Fitting a nanobody to a DUF4241 domain protein from Acinetobacter

The chemical problem at this site is that greasy and polar groups lie side by side. Methionines and aromatic rings on the target's strands adjoin loops bearing hydroxyls and acids, so a binder has to cover nonpolar surface without stranding hydrogen-bonding groups. The target is a DUF4241 domain-containing protein from Acinetobacter, possibly just one domain of it.

Target sequence: MNLIEQLGGYERAKDGLHRLKLEKKDLLTCGDFVVVESEIDAALIEYRRQHNIFETDDYIIHDGELKVFAMWSSAVEGCAYIGYAYAENGEMAHKDEFRHATDEEIKAGKRLEVS

Starting nanobody: EVQLVESGGGLVQPGGSLRLSCAASGRTSGILAMAWFRQAPGQEREFVAGIVVRGGRTLYADSVRGRFTNSRDNSKNTLYLQMNSLRAEDTAVYYCAAEVLPPGGTYSPGNVVVYWGQGTLVTVSS

This is the structural model for those sequences.
């Protein structure tokens, strides 16, 4: 059973993380089960990748470039506002035009950001 | 509840410029994004430009990139569209839209409500 399932599902795990941040705690205890905030965050990110769920600030690949998911548009069905990873500009893109970036793609993009 | 009022439309020659304004009023604290759309007769409404409030990201359709500039004032209640190098194909009714999270809501795509302005007509003709 993965961590998200142990925490009662995606939404409950998100709520747990949110509560930890509001209470300024590093640990969540569920009976004998103890989890560090960073472990919940990592598990939520992996869950989003596996289920094709996008949340604000998630790294994505669009047009072969590292970019950032900002939010879904309700004005245009199936489209999202997305930003460039290393600039304050962006564009609107259809859900079929982007995917989650891998850890390796994020690392490669951060090396370019520094230069 | 958000109300949007567009202004600044008019008749202009090709190559000319116009500046559109969209004034937002009401519960503006919940605005997550503001955008310009346009619709020519017989065409579907299309995205032109937008701003996502978080991070201040500006967005442009490819057909207007480099010619149009999107901005918000310091109070974040008015969205502007500076349109330069106008072409006949830019002729349309321009609509302002706001993507708003209702009070007390946690962000999710289903919780965002869109408000539209009445539109302002831009005609580019020689």
């Amino acid at each position: 059973m993965n961590l998200i399932e142990q925490l009662g599902g995606y939404e409950r795990a998100k709520d747990g993380l949110h509560r930890l941040k509001l209470e300024k705690k590093d640990l969540l205890t569920c009976g004998d089960f103890v989890v560090v905030e960073s472990e919940i965050d990592a598990a939520l990110i992996e869950y989003r990748r596996q289920h094709n769920i996008f949340e604000t600030d998630d790294y994505i690949i669009h047009d072969g470039e590292l970019k950032v998911f900002a939010m879904w548009s309700s004005a245009v069905e199936g489209c999202a506002y997305i930003g460039y990873a290393y600039a304050e500009n962006g564009e609107m893109a259809h859900k079929d035009e982007f995917r989650h970036a891998t850890d390796e793609e994020i690392k490669a993009g951060k090396r370019l950001e520094v230069s | 509840e958000v109300q949007l009022v567009e202004s600044g439309g008019g008749l202009v020659q090709p190559g000319g410029s116009l500046r559109l304004s969209c004034a937002a009023s009401g519960r503006t604290s919940g605005i997550l994004a503001m955008a310009w759309f346009r619709q020519a007769p017989g065409q579907e409404r299309e995205f032109v430009a937008g701003i996502v409030v978080r991070g201040g990201r500006t967005l442009y359709a490819d057909s207007v990139r480099g010619r149009f500039t999107n901005s918000r004032d310091n109070s974040k209640n008015t969205l502007y569209l500076q349109m330069n190098s106008l072409r006949a194909e830019d002729t349309a009714v321009y609509y302002c839209a706001a993507e708003v999270l209702p009070p007390g809501g946690t962000y999710s795509p289903g919780n965002v409500v869109v408000y539209w302005g009445q539109g302002t007509l831009v005609t580019v003709s020689s």

All structures and outcomes here come from computational prediction, and none has been confirmed by experiment. Numbering runs sequentially along each chain, without an antibody scheme. Mutations are always in the binder, and each candidate is built from and compared with the best design so far.

1. Ala33→Val in CDR1 with Thr58→Lys in CDR2 is predicted to be strongly beneficial. Val33 meets target Met71 and Tyr81 as alanine does, plausibly filling the space better, while Lys58 keeps the backbone hydrogen bonds to target Glu88 and Gly90. Binder Phe47 gains contact with target Tyr81, although other contacts go, including the salt bridge from binder Arg54 to target Asp57. Neither mutation can be credited alone, and both carry forward.

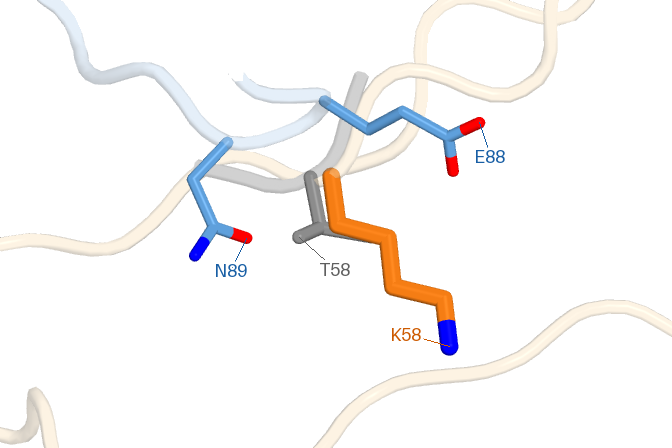
Thr58→Lys near target Glu88 and Asn89, with the old side chain in gray, the new one in orange and target residues in blue. Each close-up shows one of several predicted models, with close polar atoms joined by dashes; only those that persist from model to model count as bonds in the text.

2. With Leu32→Ile and Ala35→Gly, both in CDR1, predicted binding is sharply reduced. Leu32 rests against target Met71 and Ala35 only grazes target Tyr81, but the mutant has no reliable placement. Altered branching or a loosened fold could be responsible.

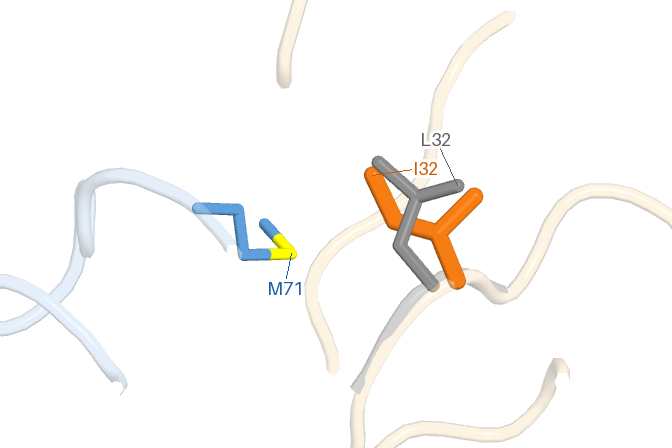
Leu32→Ile beside target Met71, overlaid on the earlier pose.

3. The CDR3 pair Tyr107→Pro and Pro109→Arg ranks worse. Arg109 still lies against target Trp72, as proline does, while position 107 loses its faint contact with target Met71 and Trp72. Such small changes explain little, though relocating a proline may disturb the loop's shape.

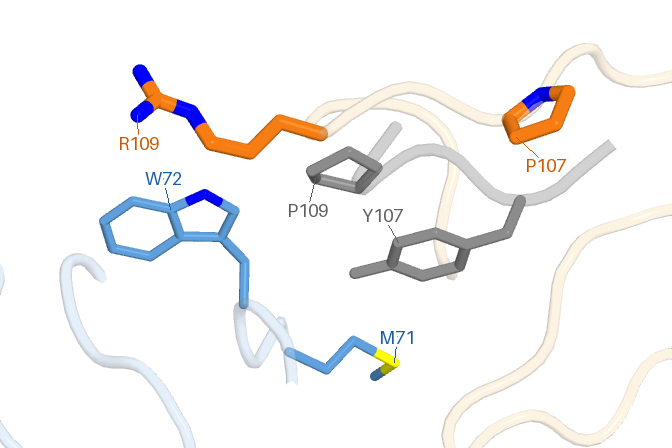
Pro109→Arg and Tyr107→Pro with target Met71 and Trp72.

4. Combining Leu59→Thr in CDR2 with Gly105→Glu in CDR3 improves predicted binding. Thr59 keeps leucine's contacts with target Tyr81, Gly90 and Glu91, and position 105 has no persistent contact before or after. Binder Val52 now reaches target Met71 and Tyr81, suggesting that the loop settles more closely, though the cause is not isolated. Both mutations are kept.

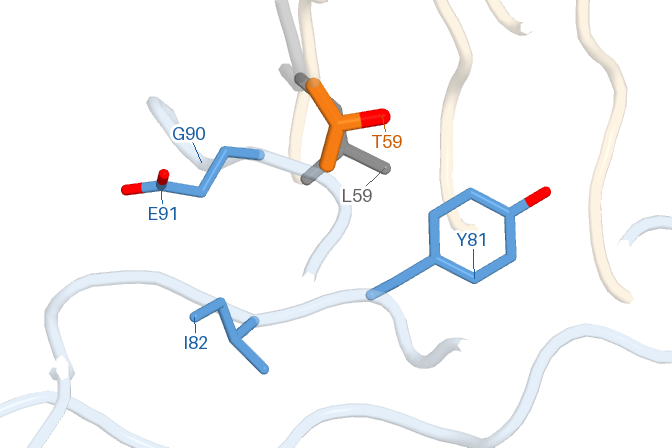
Leu59→Thr among target Tyr81, Ile82, Gly90 and Glu91.

5. Lys58→Ser with Thr59→Val is predicted to be neutral. Ser58 retains the backbone hydrogen bond to target Gly90 but loses the one to target Glu88, and binder Tyr60 picks up target Asn89. Valine touches the same residues as the similarly shaped threonine, so the hydroxyl appears dispensable. Neither mutation is retained.

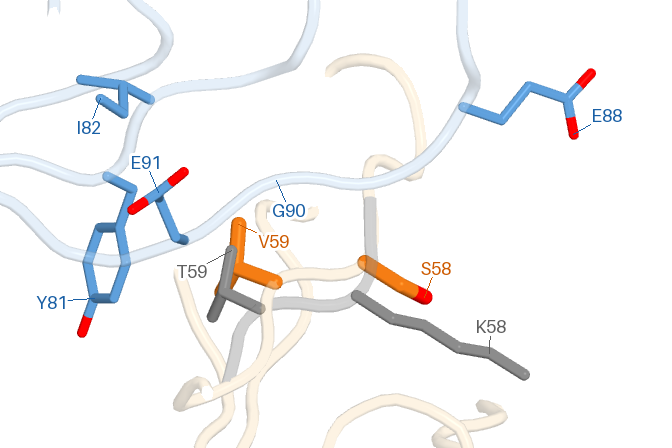
Thr59→Val and Lys58→Ser near target Tyr81, Glu88, Gly90 and Glu91.

6. Predicted binding is essentially unchanged by Arg57→Asp and Thr59→Ile in CDR2. Binder Arg57 contacts target Gly83 and hydrogen-bonds to the backbone of target Tyr84, Ala87 and Asn89, whereas aspartate only skims that area. Ile59 extends to target Met92, and binder Arg54 regains its salt bridge to target Asp57. Gains may offset losses, and the best design so far stands.

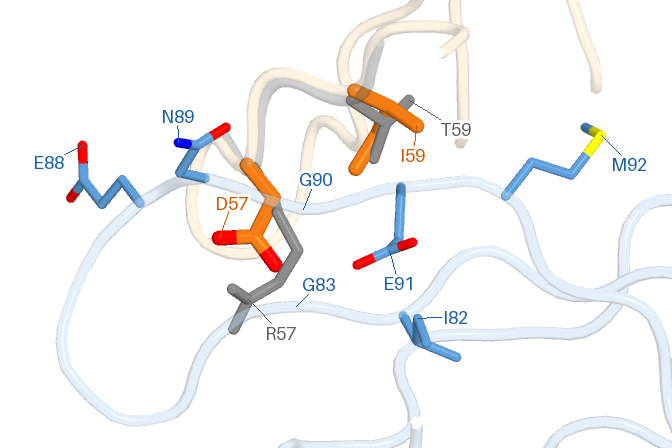
Arg57→Asp and Thr59→Ile along target Ile82, Gly83 and Glu88 through Met92.

7. A candidate carrying Val52→Ala in CDR2 and Val114→Tyr in CDR3 is expected to be a much weaker binder. Val52 covers target Met71 and Tyr81, and Val114 sits against target Ser74 and Ala75. No dependable complex emerges afterward, perhaps because alanine leaves a gap, tyrosine crowds the target loop, or both.

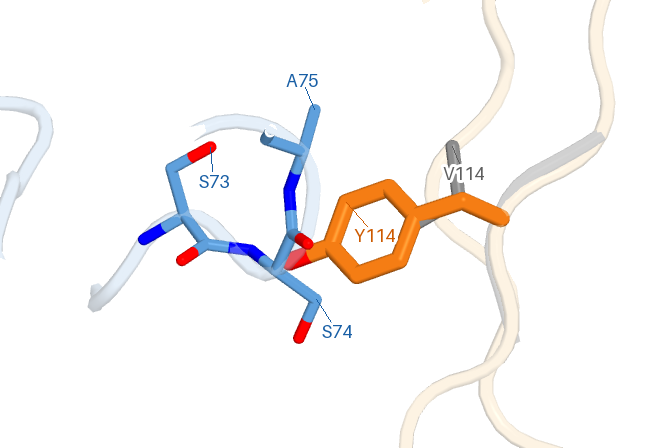
Val114→Tyr near target Ser73, Ser74 and Ala75, superimposed on the earlier pose.

8. Val33→Leu together with Glu99→Arg in CDR3 is predicted to be strongly deleterious. Glu99 hydrogen-bonds to the side chains of target Ser73 and Tyr81 and the backbone of target Ser74. Arginine is longer and donates hydrogen bonds where glutamate accepts them, and leucine adds bulk by target Met71 and Tyr81. Either could explain why the binding mode becomes uncertain.

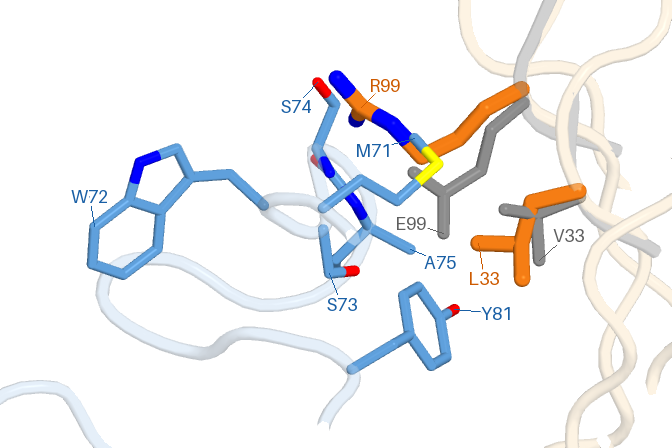
Glu99→Arg and Val33→Leu near target Met71, Ser73, Ser74 and Tyr81, laid onto the earlier pose.

9. Leu32→Tyr with Val114→Thr ranks far worse. The mutations put a large ring where leucine meets target Met71 and a hydroxyl where valine meets target Ser74 and Ala75. Either might spoil a snug nonpolar contact, but the resulting pose is too uncertain to say.

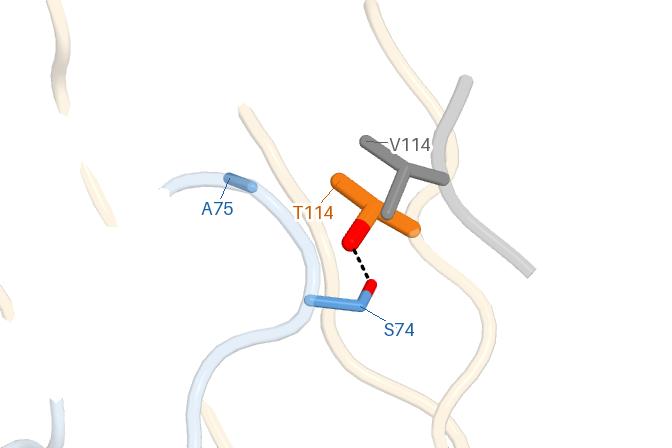
Val114→Thr beside target Ser74 and Ala75.

10. Introducing Thr59→Asp and Glu99→Asp greatly reduces predicted binding, leaving no trustworthy pose. The shorter acid at 99 may fall short of target Ser73 and Tyr81. Meanwhile, Asp59 would bring negative charge to a spot that touches target Glu91.

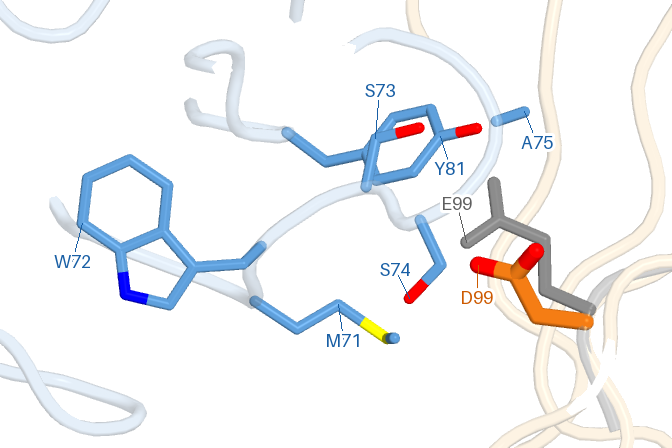
Glu99→Asp near target Ser73, Ser74 and Tyr81, overlaid on the earlier pose.

11. Val33→Asp with Gly56→Arg in CDR2 is expected to give a weaker binder. Asp33 stays against target Met71 and Tyr81 and hydrogen-bonds to that tyrosine, while binder Glu99 loses its own bond to it. Binder Tyr60 also loses a backbone bond to target Gly90. Position 56 only brushes target Glu88 either way. Competition between the binder's acids, or the cost of burying charge, could account for the result.

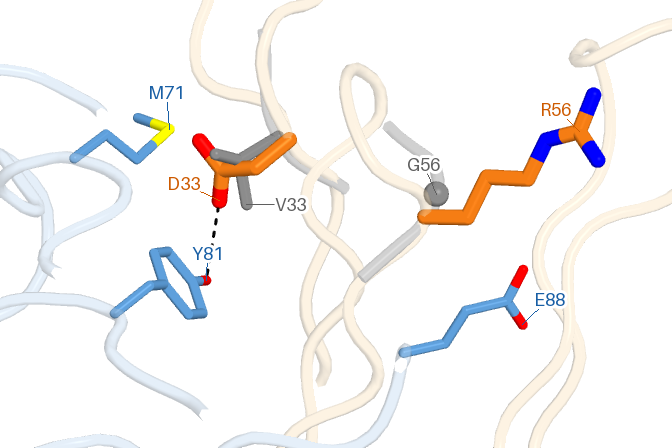
Val33→Asp and Gly56→Arg with target Met71, Tyr81 and Glu88.

12. The CDR3 mutations Val112→Leu and Val114→Ile rank far worse. Position 112 shifts from target Ser74 to Trp72, and position 114 keeps target Ala75 but loses Ser74. New polar contacts form elsewhere, yet binder Phe37 leaves target Val76 and binder Val52 leaves target Tyr81. Even a little extra bulk here seems to unseat the interface.

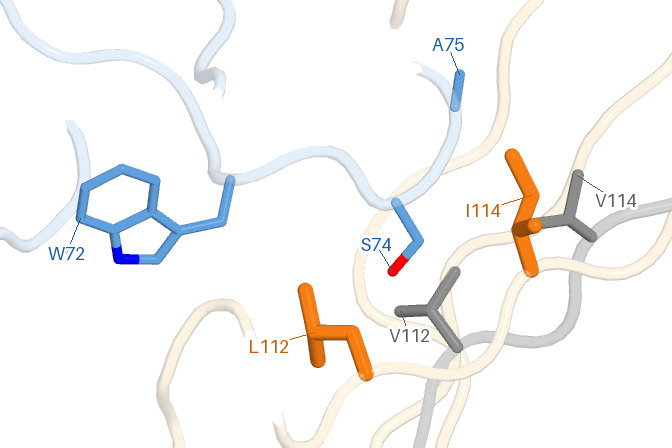
Val114→Ile and Val112→Leu beside target Trp72, Ser74 and Ala75.

13. Glu99→Ala alone is predicted to be strongly deleterious. Alanine cannot make the hydrogen bonds to target Ser73, Ser74 and Tyr81, and the binder no longer has a well-defined placement. This isolates the glutamate's importance, and its loss may suffice to explain candidates 8 and 10.

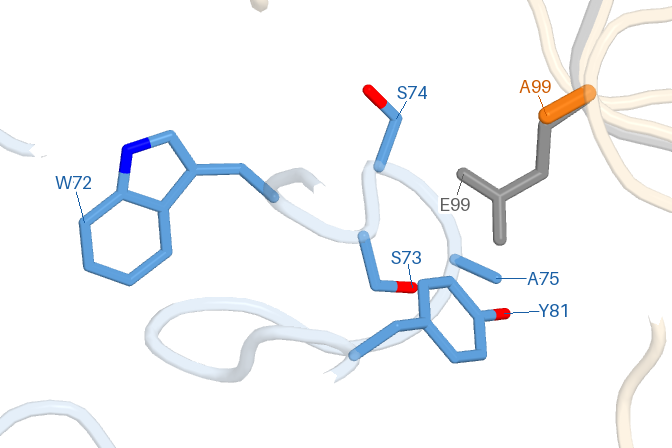
Glu99→Ala near target Ser73, Ser74 and Tyr81, superimposed on the earlier pose.

14. Val113→Ile in CDR3 leaves predicted binding about unchanged. Neither side chain has lasting contact with the target, which probably explains the tolerance. Binder Arg57 loses its bond to the backbone of target Asn89 at no evident cost. The mutation is not kept.

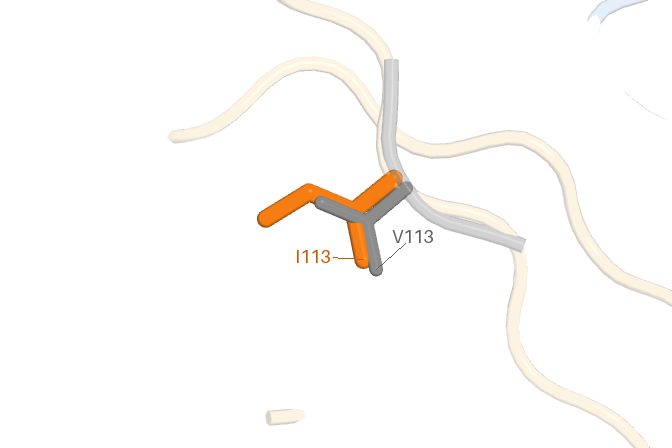
Val113→Ile, with no target residue near enough to draw.

15. With Glu99→His and Val114→Phe, the candidate is expected to be a far weaker binder, and its position on the target is unresolved. Histidine probably cannot reproduce the carboxylate's bonds to target Ser73, Ser74 and Tyr81. Phenylalanine may also be too large beside target Ser74 and Ala75.

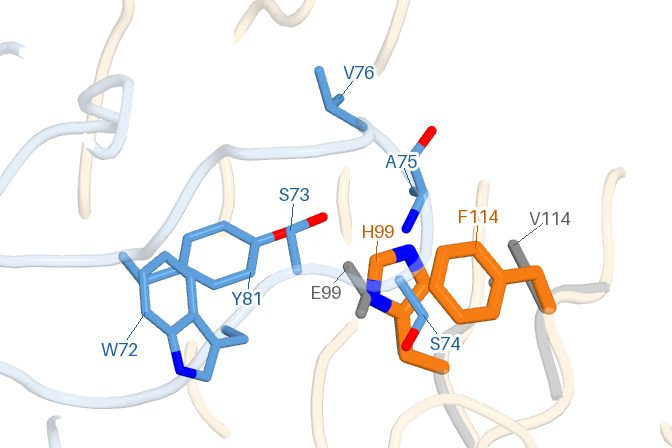
Glu99→His and Val114→Phe near target Ser73, Ser74, Ala75 and Tyr81, laid onto the earlier pose.

16. Arg57→Lys is predicted to be neutral. Lysine preserves the contact with target Gly83 and the backbone bonds to target Tyr84 and Ala87, and touches target Glu88 instead of bonding to Asn89. Binder Lys58 gains a salt bridge to target Glu88. One long cation apparently serves as well as the other, and arginine stays.

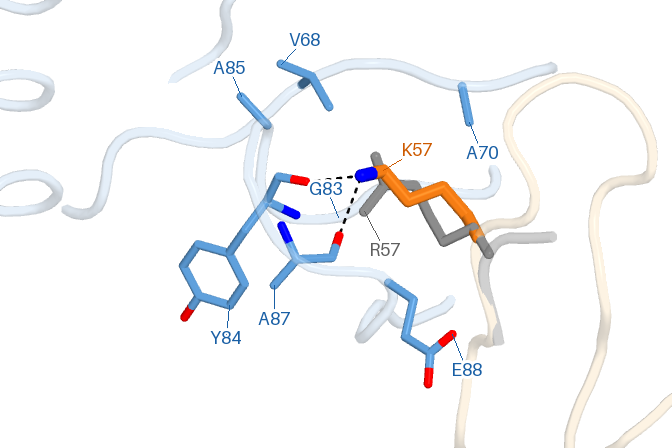
Arg57→Lys near target Gly83, Tyr84, Ala87 and Glu88.

17. Predicted binding is greatly reduced by Val52→Trp on its own. Valine fits against target Met71 and Tyr81, while tryptophan yields no convincing pose. The indole is presumably too big for that space.

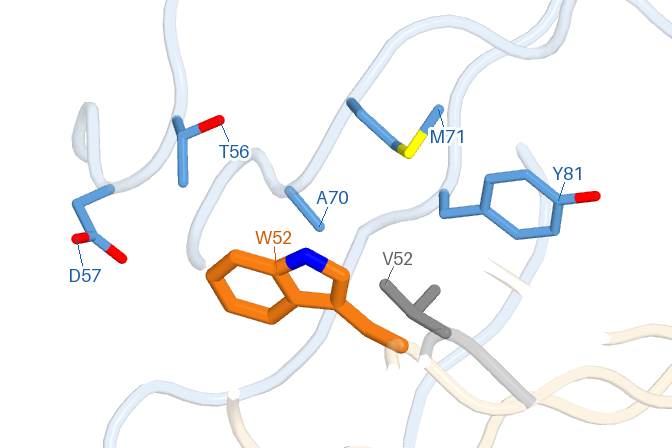
Val52→Trp near target Thr56, Asp57, Ala70, Met71 and Tyr81.

18. Arg57→Leu ranks better. Leucine gives up arginine's hydrogen bonds to the target backbone and lies against target Ile82 and Gly83. Binder Arg54 recovers its salt bridge to target Asp57, but that also happens in neutral candidate 6. The likelier explanation is that leucine covers this surface without the cost of stripping water from a charge, a cost arginine, lysine and aspartate would all face. The mutation is kept.

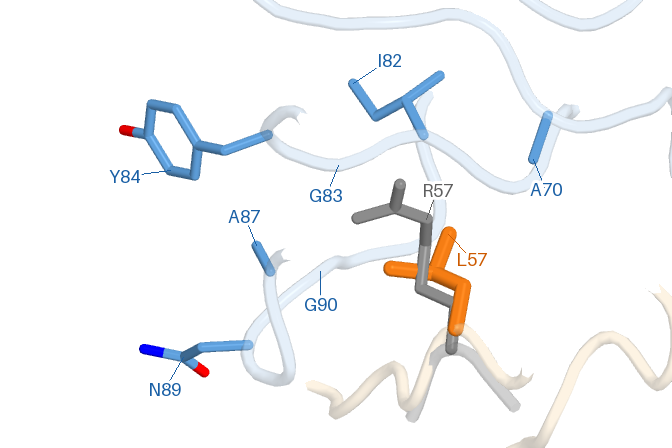
Arg57→Leu among target Ala70, Ile82, Gly83, Tyr84 and Ala87.

Candidate 18 is the best design overall, carrying Ala33→Val, Arg57→Leu, Thr58→Lys, Leu59→Thr and Gly105→Glu. It ranks far better than the start, although its predicted interface is only moderately confident.

Final nanobody: EVQLVESGGGLVQPGGSLRLSCAASGRTSGILVMAWFRQAPGQEREFVAGIVVRGGLKTYADSVRGRFTNSRDNSKNTLYLQMNSLRAEDTAVYYCAAEVLPPGETYSPGNVVVYWGQGTLVTVSS

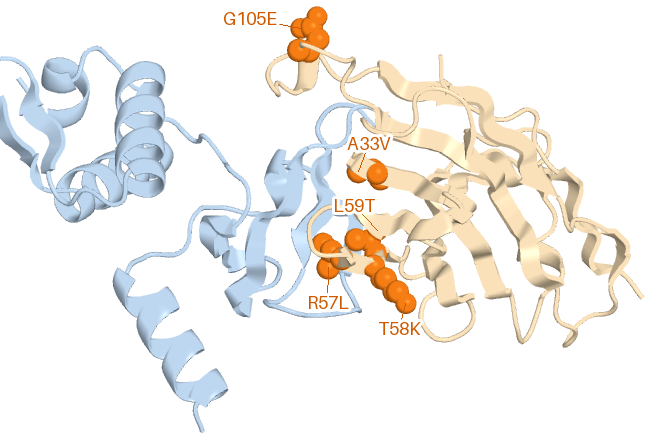
The final complex, with the target in pale blue, the binder in pale orange and side chains that differ from the start as orange spheres.

The predictions favor a binder that surrounds target Tyr81 and Met71 with modest nonpolar side chains, namely Leu32, Val33 and Val52, supported by framework Phe47. They also favor Glu99, whose carboxylate links target Ser73, Ser74 and Tyr81; every candidate replacing it ranks far worse. The target loop from Ser74 to Val76 appears to suit compact valines at binder 112 and 114, with Phe37 and Trp116 alongside and Pro109 against target Trp72.

In CDR2, leucine is preferred over the charged residues tried at 57. Position 58 works through its backbone bond to target Gly90, and 59 accepts threonine, valine or isoleucine in the combinations tested. The predictions argue against removing Glu99 or putting a large ring at 52. On the less direct evidence of paired mutations, they also discourage acids at 33 or 59, substitutions at 32, and extra bulk at 112 and 114.